Reshaping a minibinder against a bacterial pleckstrin homology domain

The target was a bacterial pleckstrin homology domain-containing protein from Pedobacter, possibly just one domain of it. Its binding site combined a strand edge with neighbouring helices and loops.

Target sequence: MISKTGNALWLFKDDFKDFSVFDKIGVLFSGIKPLHTHSGIINVTNRTLVLESDADELEIPLKDITQIYLGFDEFYKRSYAKNFGAFWQPLKLTFTSSYSESEMIYLVIDYNFMYSKNEEWFNLLKNLLS

Starting minibinder, 94 residues: HNVKFEEEPEYLRIVTIQVNKVLAKYLAKLAADLKAAGGDKKKKIEAVIKFIKDFLAWLDKAQAEDPKASRVYNDKKDFFKEVLEVFEKALAAL

Backbone model:
């Protein structure tokens, strides 16, 4: 019954090595979107979180999520967000997959140049999983 | 099933806003120096390098006075050191 969808940009912890200082300058000082390696649709139900792009689909059972963090960390730094993150923060999910006990993904949901709905989605997940 | 929910401390956002105001002052000085350089490419590159070095020095001083916000200061220092390297290489190539 419960389902929420949105437009998302995302990248994995290991994707940060793919970006140069010029990409970071672009995010900070021009109108380009936040750093991402994937874009598409996020859908959350009572049981799963699904990220769907043109090329593939990632399904994360909610039971496999171990941490949800709203903020910057040692990987997604403030210098990677317009205005150094004064107006929005990345939404980090840590989950267990078949490949890793601790896989990390960073989301930016419904980005609107100045804001994101990340805090709204953080609170949604908190209500679903608490 | 327990999920750990955490948020970044608000203090770090507050410090970020304060540091952004200082950066804006350094950027205004840079803009004036770039205008004064006119079409002189070497002077423009030198102005950017001076701006970066001056701001990095300010960041070091601010961080020493508020080490609990080091994540904010270190993120900015790391970024501007990367930019500095690009401009120093550009100057050396002239």
């Amino acid at each position: 019954m419960i389902s929420k969808t949105g437009n998302a940009l995302w990248l994995f912890k290991d994707d940060f090595k793919d970006f140069s200082v010029f990409d970071k300058i672009g995010v900070l000082f021009s109108g380009i979107k936040p750093l991402h390696t994937h874009s598409g649709i996020i859908n959350v139900t009572n049981r799963t979180l699904v990220l769907e792009s043109d090329a593939d689909e990632l399904e994360i059972p909610l039971k496999d999520i171990t941490q949800i963090y709203l903020g910057f960390d040692e990987f997604y730094k403030r210098s990677y967000a317009k205005n150094f993150g004064a107006f929005w923060q990345p939404l980090k999910l840590t989950f267990t997959s078949s490949y890793s006990e601790s896989e990390m993904i960073y989301l930016v949901i419904d980005y609107n140049f100045m804001y994101s709905k990340n805090e709204e989605w953080f609170n949604l997940l908190k209500n679903l999983l608490s | 099933h327990n999920v750990k929910f955490e948020e970044e401390p608000e203090y770090l956002r507050i410090v970020t806003i304060q540091v952004n105001k200082v950066l804006a002052k350094y950027l205004a000085k840079l803009a004036a120096d770039l205008k004064a350089a006119g079409g002189d490419k070497k002077k423009k590159i030198e102005a950017v390098i001076k701006f970066i070095k001056d701001f990095l020095a300010w960041l070091d001083k601010a961080q020493a006075e508020d080490p609990k916000a080091s994540r904010v200061y270190n993120d900015k220092k790391d970024f501007f050191k990367e930019v500095l390297e690009v401009f120093e290489k550009a100057l050396a190539a002239l």

The binder's strand paired with target T66, I68 and L70. Its first helix met the target loop around F84, and its third helix lay against target K77, R78 and a hydrophobic patch around I25. All structures and binding effects here were computed, and only experiments could confirm them.

1. The first mutant was K4F/D75W. Binder K4 had paired with the target strand and touched Q67, while binder D75 had met target K77 and hydrogen-bonded to the R78 backbone. The mutant underperformed in silico, so the start remained the working design. Phenylalanine kept the lysine's contacts. Tryptophan lay against target F72, K77 and R78 without the hydrogen bond, and binder D78 lost its salt bridge to target K77. Those polar losses may have been the cost.

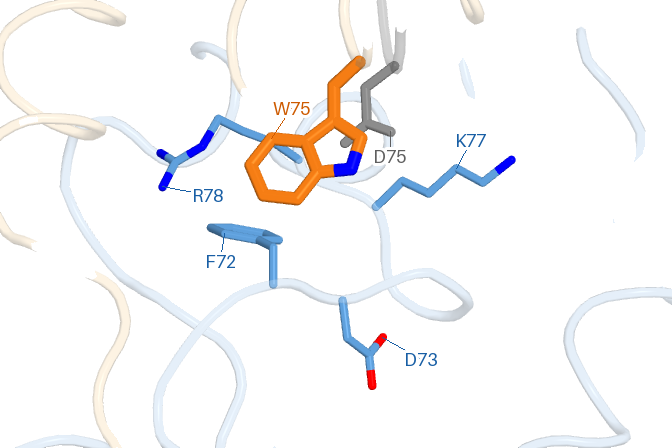
D75W beside target F72, K77 and R78, with the old side chain gray, the new one orange and target residues blue. These views use one predicted model apiece and draw its polar contacts as dashes; the text follows the consensus of the predictions, so the two can differ.

2. I17V shortened a first-helix residue that had only grazed target A86. The prediction was essentially unchanged. Valine grazed the same alanine, suggesting that the missing methyl group had contributed little.

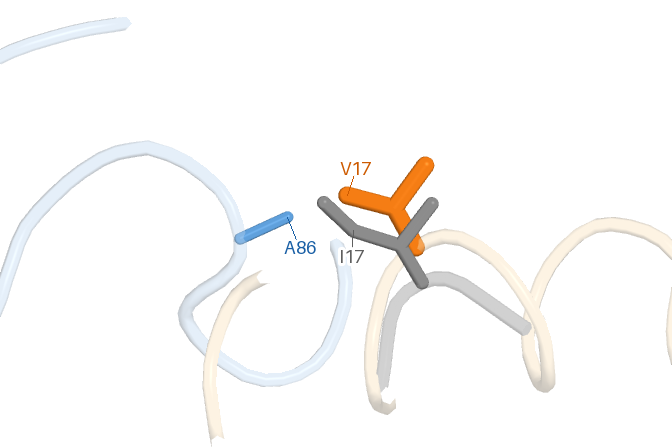
I17V near target A86.

3. F5I replaced a strand residue nestled among target I68, F122, L125, K126 and L129. It came out level with the working design. Isoleucine no longer reached the two leucines, though new contacts elsewhere, including binder F80 against target F84, may have compensated.

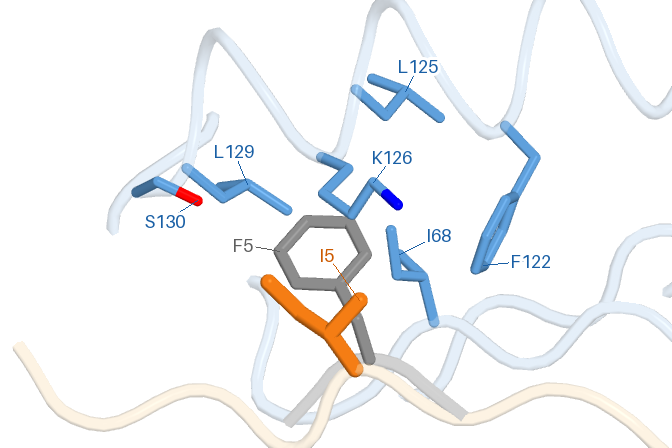
F5I among target I68, F122, L125, K126 and L129.

4. K4G removed the side chain resting on target Q67. Computed performance held steady. Glycine kept the backbone bonds to target T66 and I68, so this position probably worked through its main chain.

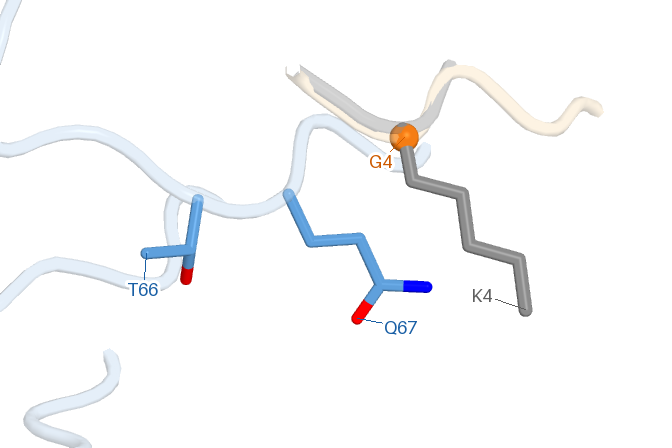
K4G opposite target T66 and Q67.

5. Next came E8I/R13L. Binder E8, just past the strand, had bonded to the target L70 backbone, touched G71 and F72, and formed a salt bridge with R78. Binder R13 had rested on target A86. The pair underperformed badly in silico. No reliable pose emerged, so contacts could not explain the drop or assign it to either mutation.

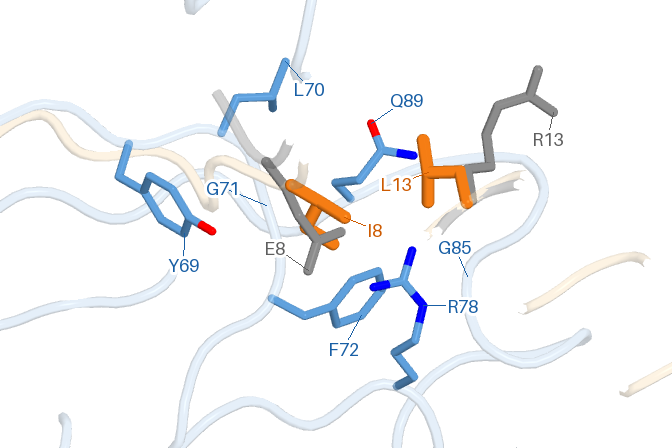
E8I/R13L laid onto the earlier pose, near target L70, F72, R78 and Q89.

6. R71S changed a third-helix arginine that had skimmed target Y69, F72 and D73. This mutant outperformed the start in silico and became the working design. Serine hydrogen-bonded to target R78 through both backbone and side chain, and binder D75 gained a salt bridge to that residue. Removing a long, positive side chain plausibly made the target's arginine easier to accommodate.

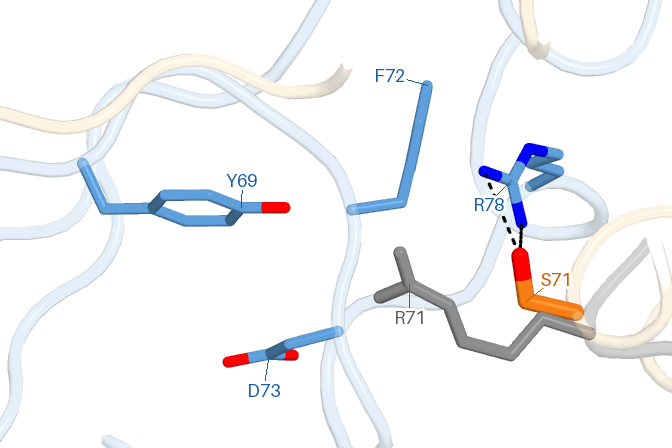
R71S with target Y69, F72, D73 and R78.

7. E8H/L12F replaced the glutamate bridging to target R78 and a leucine at the fringe of that same arginine. In silico, it underperformed by a wide margin. The binder could not be placed with confidence, leaving the cause unresolved.

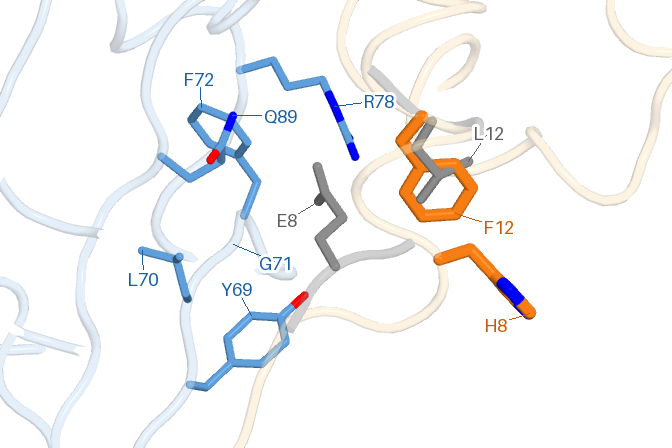
E8H/L12F laid onto the earlier pose, near target L70, F72 and R78.

8. In N20D/D78E, the asparagine had hydrogen-bonded to the backbone of target N83, and the aspartate had paired with target K77. The mutant underperformed in silico. Glutamate preserved the salt bridge, but binder D20 lost the backbone bond and binder S71 lost its bonds to target R78. Aspartate lacks asparagine's hydrogen-bond donor, a possible factor that this pair could not isolate.

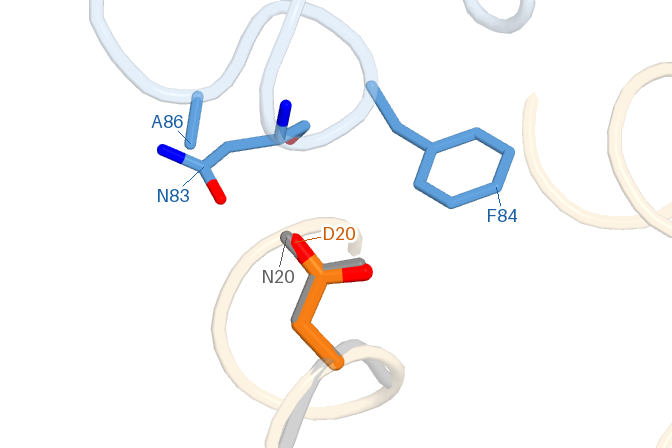
N20D near target N83, F84 and A86.

9. K76R exchanged a third-helix lysine lying against target F84. Arginine outperformed lysine in silico and was carried forward. It touched the same ring, so the contacts gave no clear explanation, although its flat guanidinium group may have suited an aromatic neighbour.

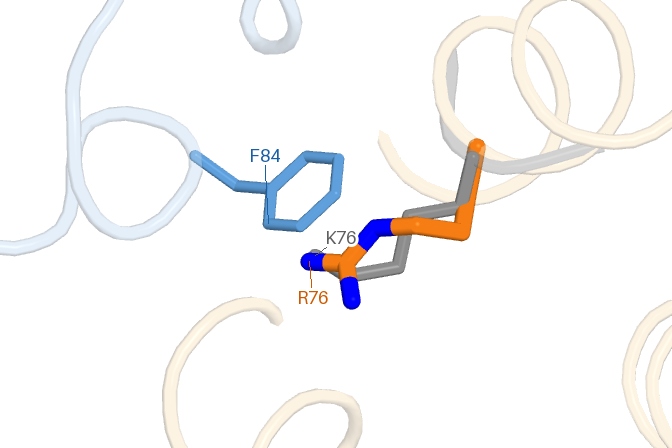
K76R beside target F84.

10. V3L/E6D altered the segment along the target strand. Valine had touched target I65, Q67, I68 and L129, while glutamate had bonded to target Q67, I68 and L70 and leaned on Y69. The result was about even with the working design. Leucine traded target I68 for T66 and aspartate kept every contact, consistent with tolerance for conservative swaps.

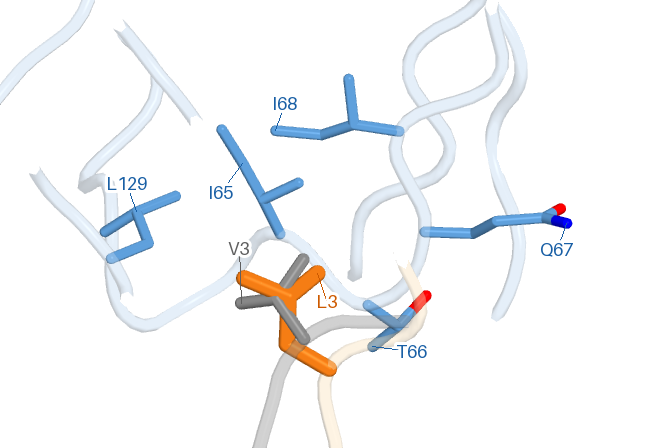
V3L among target I65, T66, Q67, I68 and L129.

11. D75Y replaced the aspartate that touched target K77 and held R78 by a salt bridge and a backbone-directed hydrogen bond. It underperformed sharply in silico. Tyrosine stayed against both residues and bonded to the target D73 backbone, but gave up both polar links to R78. The ring apparently could not stand in for a small carboxylate.

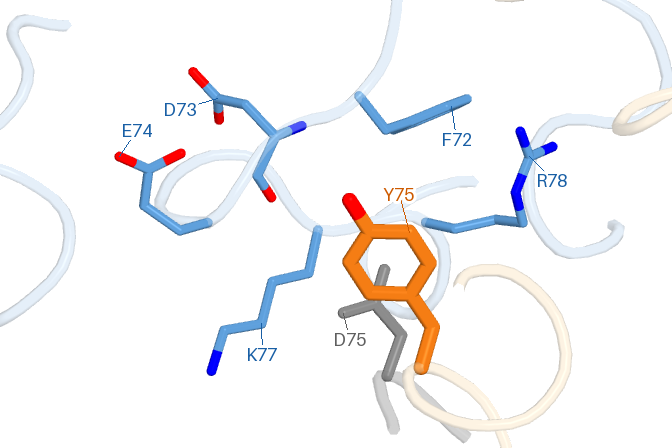
D75Y beside target D73, K77 and R78.

12. E8R reversed the charge of the loop residue paired with target R78. The mutant roughly matched the working design. Arginine kept the backbone bond to target L70 and found hydrogen bonds to target Q89 and the G85 backbone. These may have offset the lost salt bridge and the nearby like charge.

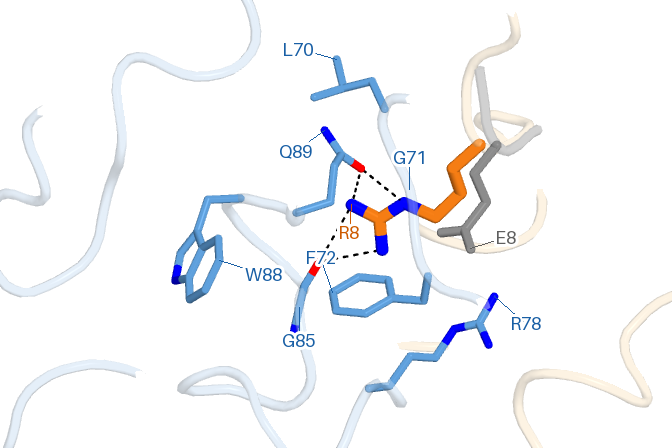
E8R with target L70, R78, G85 and Q89.

13. D75L put a nonpolar side chain of similar size where aspartate had engaged target K77 and R78. Leucine underperformed heavily in silico. There was no trustworthy pose to inspect, but loss of the carboxylate was again a likely cause.

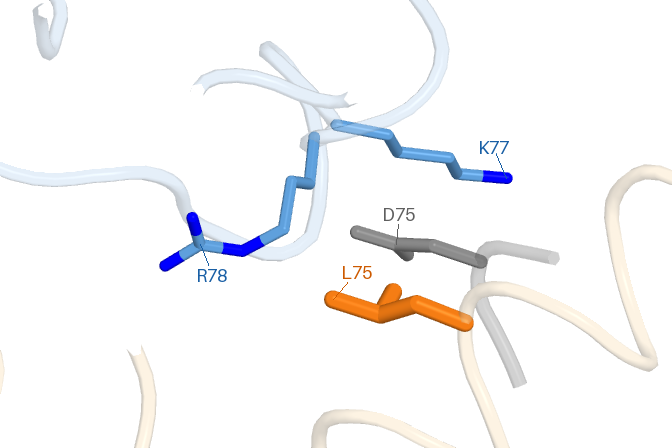
D75L near target K77 and R78.

14. R13Y changed the first-helix arginine resting on target A86. In silico, the mutant underperformed. Tyrosine kept that contact, but binder T16 slipped off target F84 and A86, and binder E7 off target L70. The ring may have disturbed the surrounding fit.

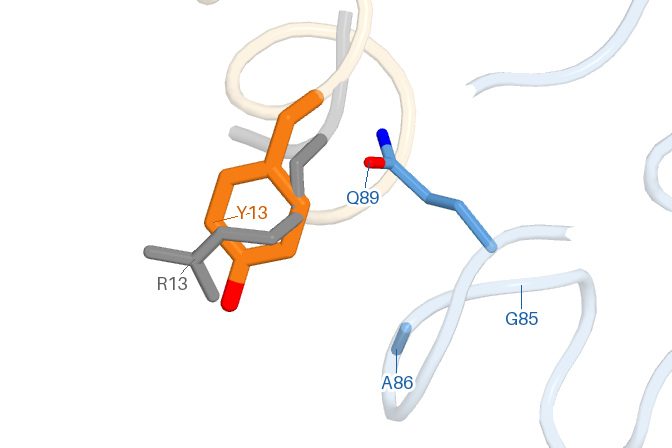
R13Y near target G85, A86 and Q89.

15. E7D/E8W changed adjacent glutamates. The first had lain against target L70 and F122, near E119, and the second had bonded to target L70, F72 and R78. Together they greatly underperformed the working design in silico. Aspartate made no lasting contact, while tryptophan sat against target R78 and G85 without the backbone bonds. This end of the strand pairing had probably come loose, through either mutation or both.

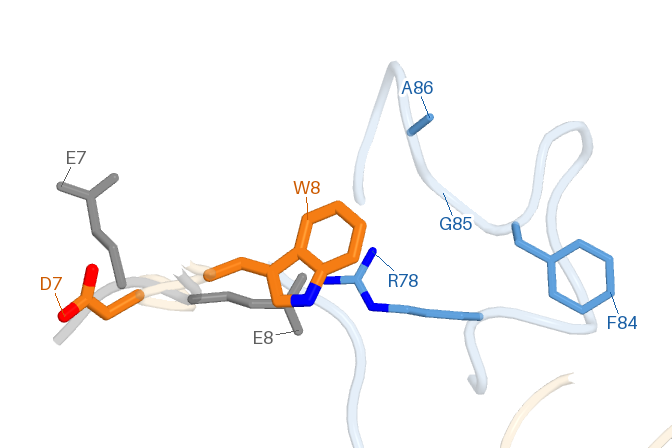
E7D/E8W near target R78, F84 and G85, with the old binder laid onto the new pose.

16. E65K/R76Y combined a second-helix position lacking any stable target contact with the arginine against target F84. The combination outperformed the working design in silico and replaced it. Binder K65 still had no steady partner, and Y76 lay against target F84. Packing between aromatic rings was a plausible benefit, but neither mutation was tested alone.

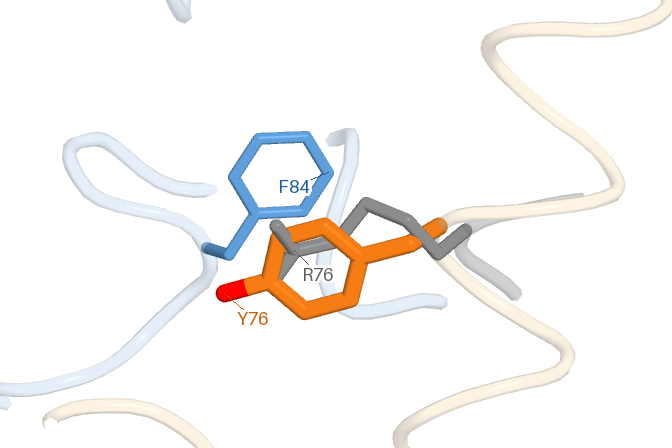
R76Y beside target F84.

17. K4L replaced the strand lysine lying across target Q67. It made no appreciable difference. Leucine kept that contact and the backbone pairing, again suggesting that the side chain mattered little.

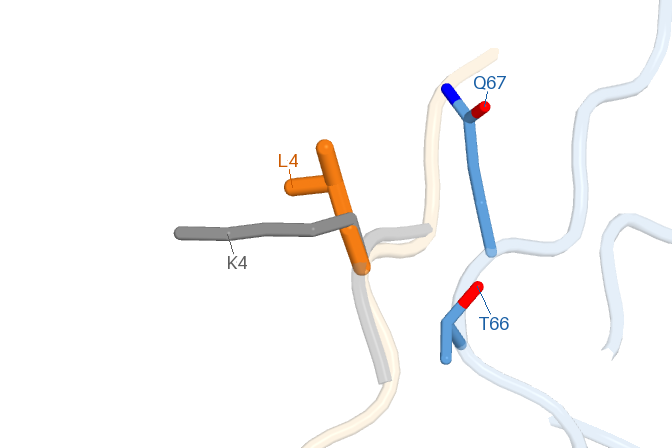
K4L opposite target T66 and Q67.

18. R13E/N20Y changed the first-helix residues that had touched target A86 and bonded to the N83 backbone. This mutant underperformed severely in silico. Glutamate bonded to target Q89 instead, and tyrosine touched and bonded to target N83, though no longer to its backbone. The new bonds seemingly did not make up for the original fit against this loop.

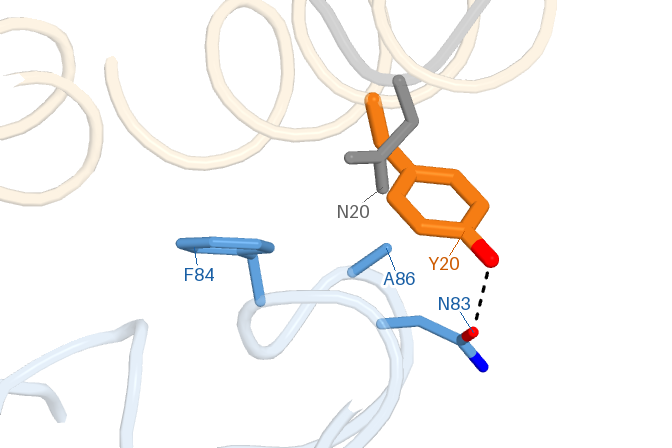
N20Y near target N83, F84 and A86.

The best design overall carried E65K/R71S/K76Y and far outperformed the start in silico, with a confidently predicted interface.

Final sequence: HNVKFEEEPEYLRIVTIQVNKVLAKYLAKLAADLKAAGGDKKKKIEAVIKFIKDFLAWLDKAQAKDPKASSVYNDYKDFFKEVLEVFEKALAAL

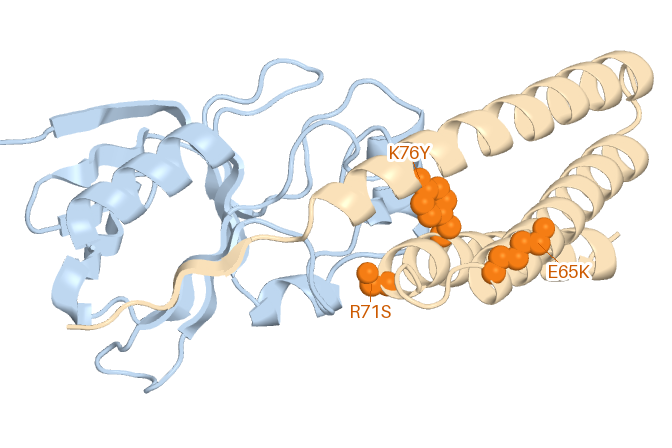
The final complex, with the target pale blue, the binder pale orange and side chains that differ from the start as orange spheres.

So what did this target want from a binder? The predictions favored backbone pairing from binder positions 4, 6 and 8 to target T66, I68 and L70, with hydrophobic side chains at binder 3 and 5. Position 4 was permissive. Position 8 accepted glutamate or arginine, both long and polar, whereas double mutants placing isoleucine, histidine or tryptophan there fared much worse.

On the binder's third helix, the predictions favored a small polar serine at 71 and aspartate at 75, both engaging target R78. Aromatic or aliphatic replacements at 75 were the clearest thing to avoid. Against target F84, they favored a flat side chain at 76: arginine, or better still tyrosine accompanied by E65K. Binder F79, V83 and V86 covered the hydrophobic patch and E82 paired with target K24, though none was varied, while binder D78 paired with target K77.

On the binder's first helix, the predictions favored keeping R13 and N20 against the target loop, since every mutant that altered either one lost ground.